# A nanobody against S-adenosylmethionine decarboxylase proenzyme

Our target is S-adenosylmethionine decarboxylase proenzyme from a Candidatus Hydrothermarchaeota archaeon.

Target sequence: MKKNEGGDVRVIRVGLHLVVELYGCKREDISTLEVYKEKIERVVNKSGVTVLSSYHHQFNPHGVTSIFLLAESHFTVHTWPEYNYMAVDIFTCGSAEKAWQVLECLKEEFKPVKVKVIDIIRGIPYEEVQRVSAPIPE

Starting nanobody, numbered sequentially: QVQLQESGGGLVQPGGSLRLSCAASGSISNILAMGWYRQVPGKERELVATITRSGAAFFADSARGRFTISRGNAKNTVYLQMNNLKPEDTAVYYCWSFKNGDSSNSTWGQGTQVTVSS

Every structure and every effect on binding here comes from computation, not experiment.

## CDR2 and CDR3 against strands and helix

Swapped into the starting design, our current lead, T52W is predicted to impair binding severely. The binder's Thr52, in CDR2, only grazes target Leu16, Asp119 and Ile121. With tryptophan, the model finds no reliable binding arrangement, perhaps because the large ring lacks room.

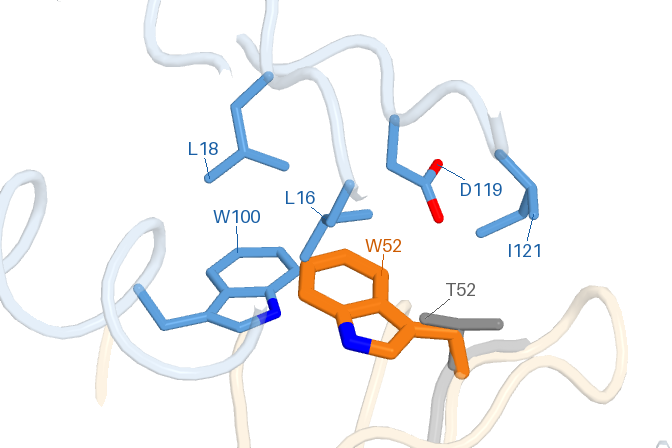
T52W overlaid on the lead's pose near target Leu16, Asp119 and Ile121, with the old side chain gray, the new one orange and target residues blue. The close-ups each come from a single predicted structure, whose polar contacts are dashed; the discussion ignores those that don't recur across predictions.

Modeling suggests that, with F98H and G101T in CDR3, the binder loses much of its affinity. Its Phe98 rests on target Trp100, Leu103 and Val117, while its Gly101 hydrogen bonds to target Val115, backbone to backbone. The variant has no convincing placement. Histidine is polar for that greasy patch, and threonine restricts the backbone, so either could be responsible.

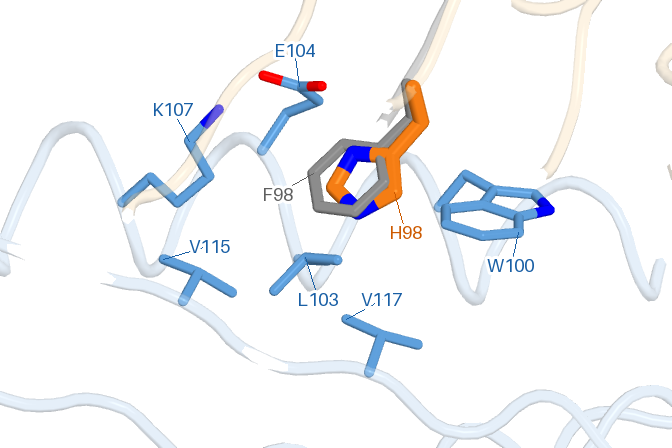
F98H overlaid on the lead's pose near target Trp100, Leu103 and Val117.

Per the model, S54T, G55Q, F59L and S106H together probably damage recognition badly. The CDR2 positions make little or no contact, whereas Ser106, in CDR3, hydrogen bonds to Glu104 and Lys107 on the target's helix. No dependable complex emerges, and we cannot single out a cause.

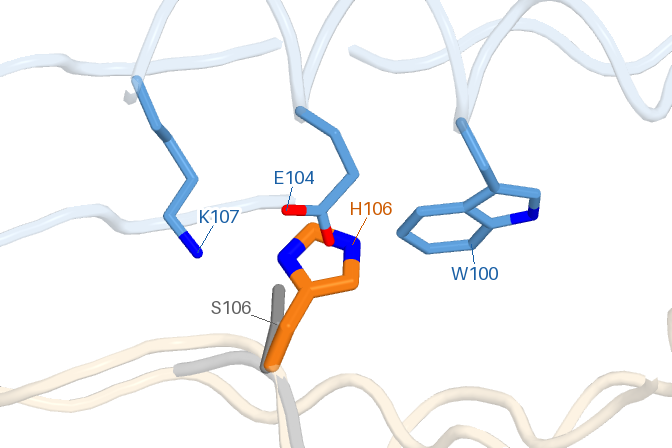
S106H overlaid on the lead's pose near target Trp100, Glu104 and Lys107.

If the binder is given S54G and S106I, it is expected to bind far worse. Ser54 merely brushes target Ile121 and Ile136, and glycine there may loosen CDR2. Isoleucine cannot make Ser106's side-chain hydrogen bonds, but with the variant's placement uncertain, neither explanation is established.

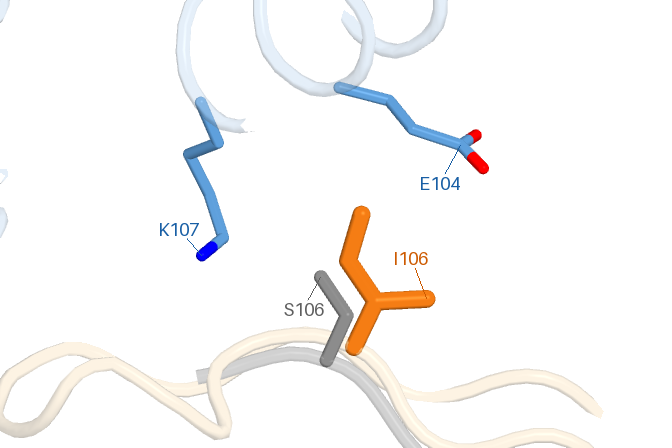
S106I beside target Glu104 and Lys107.

## CDR3 and the strand around Val115

Consider S103N, which tends to leave predicted binding alone. Serine and asparagine both pair their backbone with that of target Val113, so the side chain presumably matters little to this contact. We keep serine.

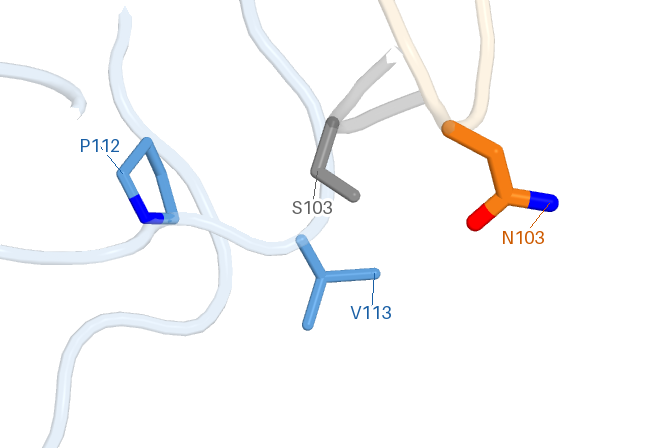
S103N beside target Pro112 and Val113.

Introduced into the current lead, A33Y, F98L, G101F and S106A sharply weaken modeled binding. Ala33, in CDR1, sits against target Trp100, where tyrosine may not fit. The other mutations shrink Phe98, add bulk at the backbone pairing and remove Ser106's hydroxyl. The model cannot settle on a complex, so the blame stays unassigned.

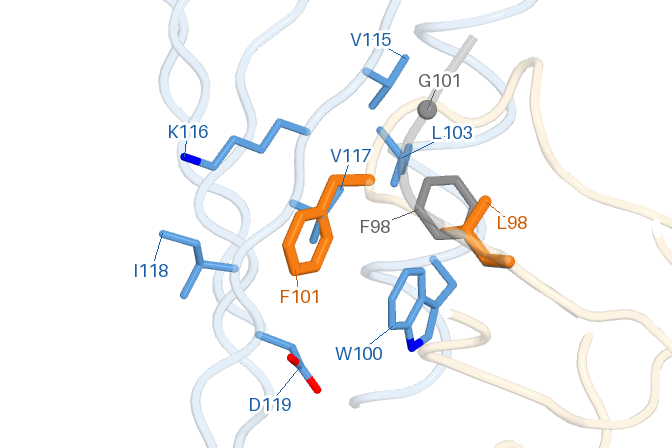
G101F and F98L overlaid on the lead's pose near target Trp100, Leu103, Val115 and Val117.

Modeling suggests that, upon F98Y alone, the binder loses a great deal of affinity. One added hydroxyl leaves it without a credible placement. I infer that the hydrophobic patch of target Trp100, Leu103 and Val117 is closely fitted to phenylalanine, which agrees with the histidine and leucine variants.

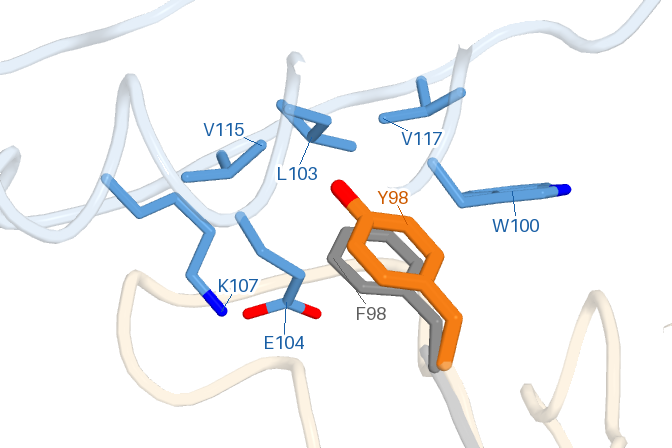
F98Y overlaid on the lead's pose near target Trp100, Leu103 and Val117.

## CDR2 and the surface around Ile121

Per the model, G55A probably leaves recognition intact. Neither glycine nor alanine touches the target consistently, so the extra methyl seems to offer nothing. The current lead stands.

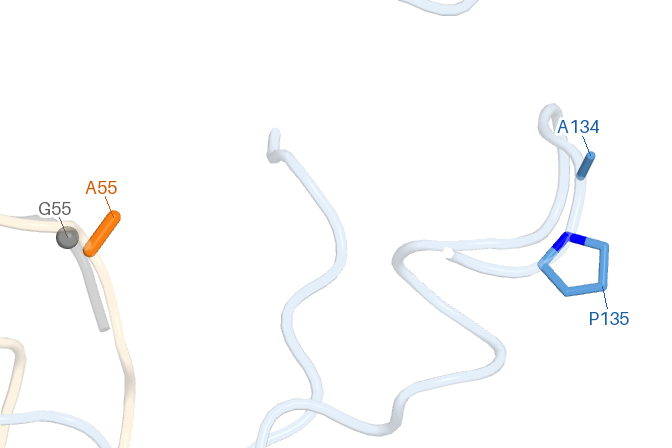
G55A near target Ala134 and Pro135.

Given A33S, A56L, F58Q and S106T, the binder is predicted to bind worse. Ser33 still meets target Trp100, Leu56 still meets target Ile121, and Thr106 keeps the hydrogen bonds while also leaning on target Glu104. The big difference is in CDR2, where Phe58 covers target Val14, Gly15, Leu16, Ala96 and Ile121, and glutamine retains only Ala96. A polar residue on that hydrophobic surface is my suspect, though it is not tested alone.

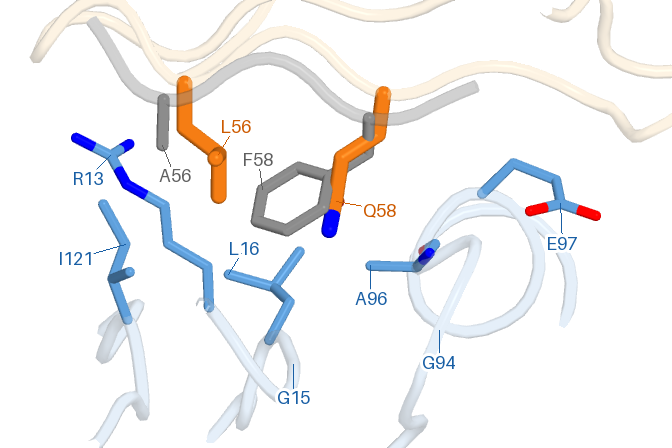
F58Q and A56L near target Leu16, Ala96 and Ile121.

Consider T50S, T52R, F58M and N105W, which together tend to worsen predicted binding drastically. In the current lead, Thr50 touches target Trp100, and Asn105 lies against target Lys107 and Val115. The variant yields no trustworthy complex. Arginine may crowd position 52, as we suspected of tryptophan, but Phe58's ring is gone too.

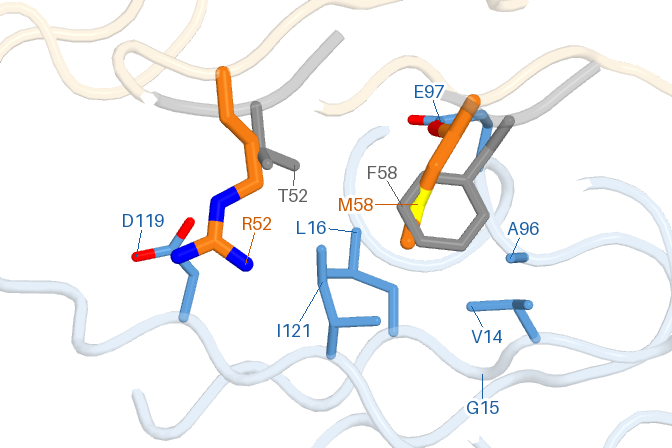
F58M and T52R near target Leu16, Ala96, Asp119 and Ile121.

Swapped into the current lead, A56Y and S106F boost predicted binding. Tyr56 keeps alanine's contact with target Ile121, using a broader side chain. Phe106 trades the hydrogen bonds for contact with target Leu103 and Glu104, so those bonds appear dispensable here. The binder also shifts, parting its Thr50 from target Trp100 and breaking the hydrogen bond from its Trp96 to target Glu104. We cannot divide the credit, and both mutations enter the current lead.

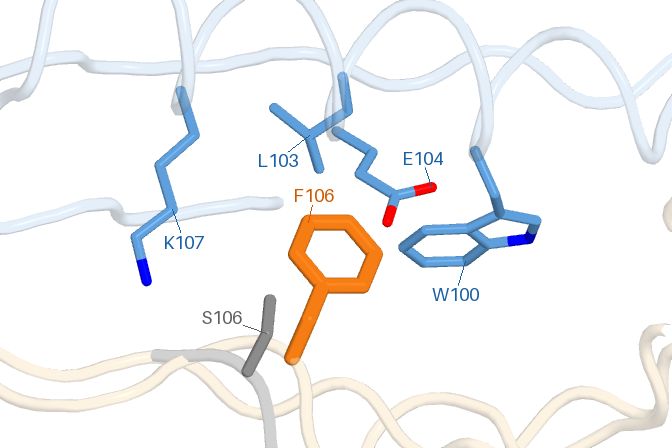
S106F beside target Trp100, Leu103, Glu104 and Lys107.

Modeling suggests that, with Y56G and A57T, the binder suffers a large loss of affinity. Tyr56 lies on target Ile121, while Ala57 has no lasting contact. The variant cannot be placed with confidence, plausibly because glycine removes that packing and makes the loop more flexible.

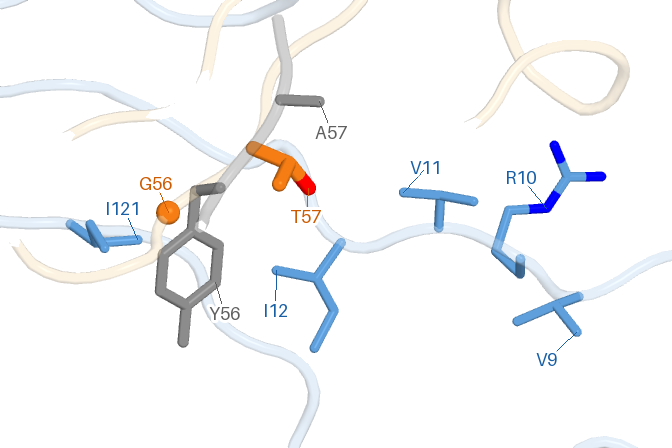
Y56G and A57T near target Val9, Arg10, Val11, Ile12 and Ile121.

Per the model, S54Y probably enhances recognition. Serine only skims target Ile121, but tyrosine reaches target Ala134, and the binder's neighboring Arg53 gains a salt bridge to target Asp119. The ring may both add surface and help position CDR2. This variant becomes the current lead.

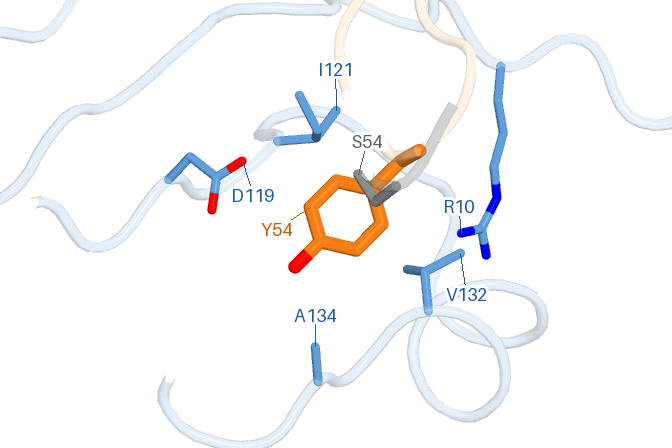
S54Y near target Asp119, Ile121, Val132 and Ala134.

## The loops around Trp100 and Ala96

If the binder is given L32I, it is expected to bind worse. Leu32, in CDR1, touches target Val117 and Asp119. Isoleucine keeps Val117 but exchanges Asp119 for Trp100. Both side chains are hydrophobic, so I suspect shape, since isoleucine branches closer to the backbone. Leucine stays.

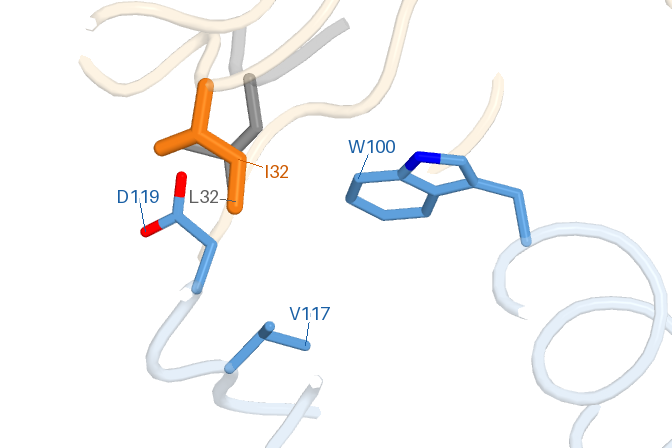
L32I beside target Trp100, Val117 and Asp119.

Consider A57T, F58I, S104P and F106S, which together tend to improve predicted binding. Ile58 gives up phenylalanine's contacts with target Val14, Gly15 and Ile121, keeps Ala96, and picks up Leu16 and Glu97. The restored Ser106 hydrogen bonds to target Glu104 and Lys107 again. Thr57 and Pro104 make no regular contact, though proline may stiffen CDR3.

The binder's framework also engages the helix more, with Leu47 against target Trp100 and Gln101, and Ala60 against target Glu97. Meanwhile, the binder's Asn100 stops packing against target Val117, and its Asn105 loses a hydrogen bond to target Lys107. No mutation can claim the gain alone, and we carry them all forward.

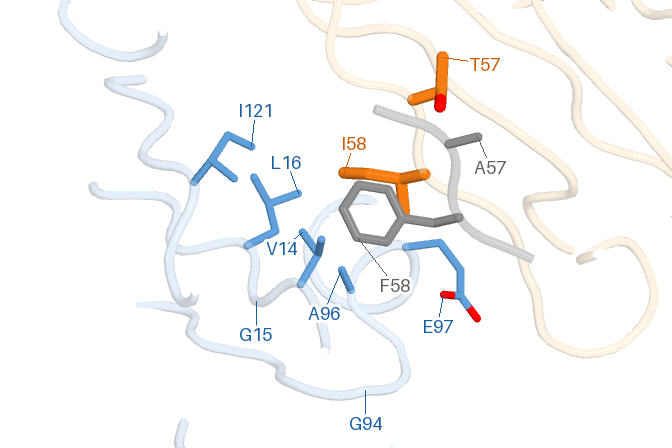
F58I and A57T near target Leu16, Ala96, Glu97 and Ile121.

## The whole interface

That last variant is our best overall. It differs from the start by S54Y, A56Y, A57T, F58I and S104P, and is predicted to bind far better, with moderate confidence in the modeled interface.

Final sequence: QVQLQESGGGLVQPGGSLRLSCAASGSISNILAMGWYRQVPGKERELVATITRYGYTIFADSARGRFTISRGNAKNTVYLQMNNLKPEDTAVYYCWSFKNGDSPNSTWGQGTQVTVSS

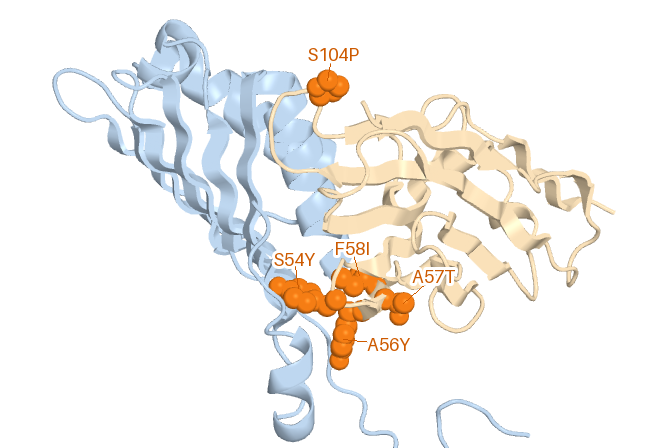
The final complex, with the target pale blue, the binder pale orange and side chains that differ from the start as orange spheres.

So what does this target want? The predictions favor hydrophobic cover for its Trp100 and Val117, supplied by the binder's Phe98, Leu32, small Ala33, and Leu47 and Trp96. They favor a CDR3 whose Asn100, Gly101 and Ser103 hydrogen bond to the target's strand backbone, with Asp102 pairing with target Lys114. At binder position 106, both serine and phenylalanine appear in improved designs.

In CDR2, they favor aromatic side chains at 54 and 56, with Tyr54 on target Val132 and Ala134, and Tyr56 on target Ile121, Ile124 and Val132 while hydrogen bonding to Glu128. Arg53 supplies the charge for target Asp119, and position 58 suits isoleucine or phenylalanine near target Leu16 and Ala96.

The clearest things to avoid are tryptophan at 52, tyrosine at 98 and isoleucine at 32. More tentatively, because these changes come only in combinations, the predictions also disfavor replacing Gly101, glycine at 56 and a polar residue at 58.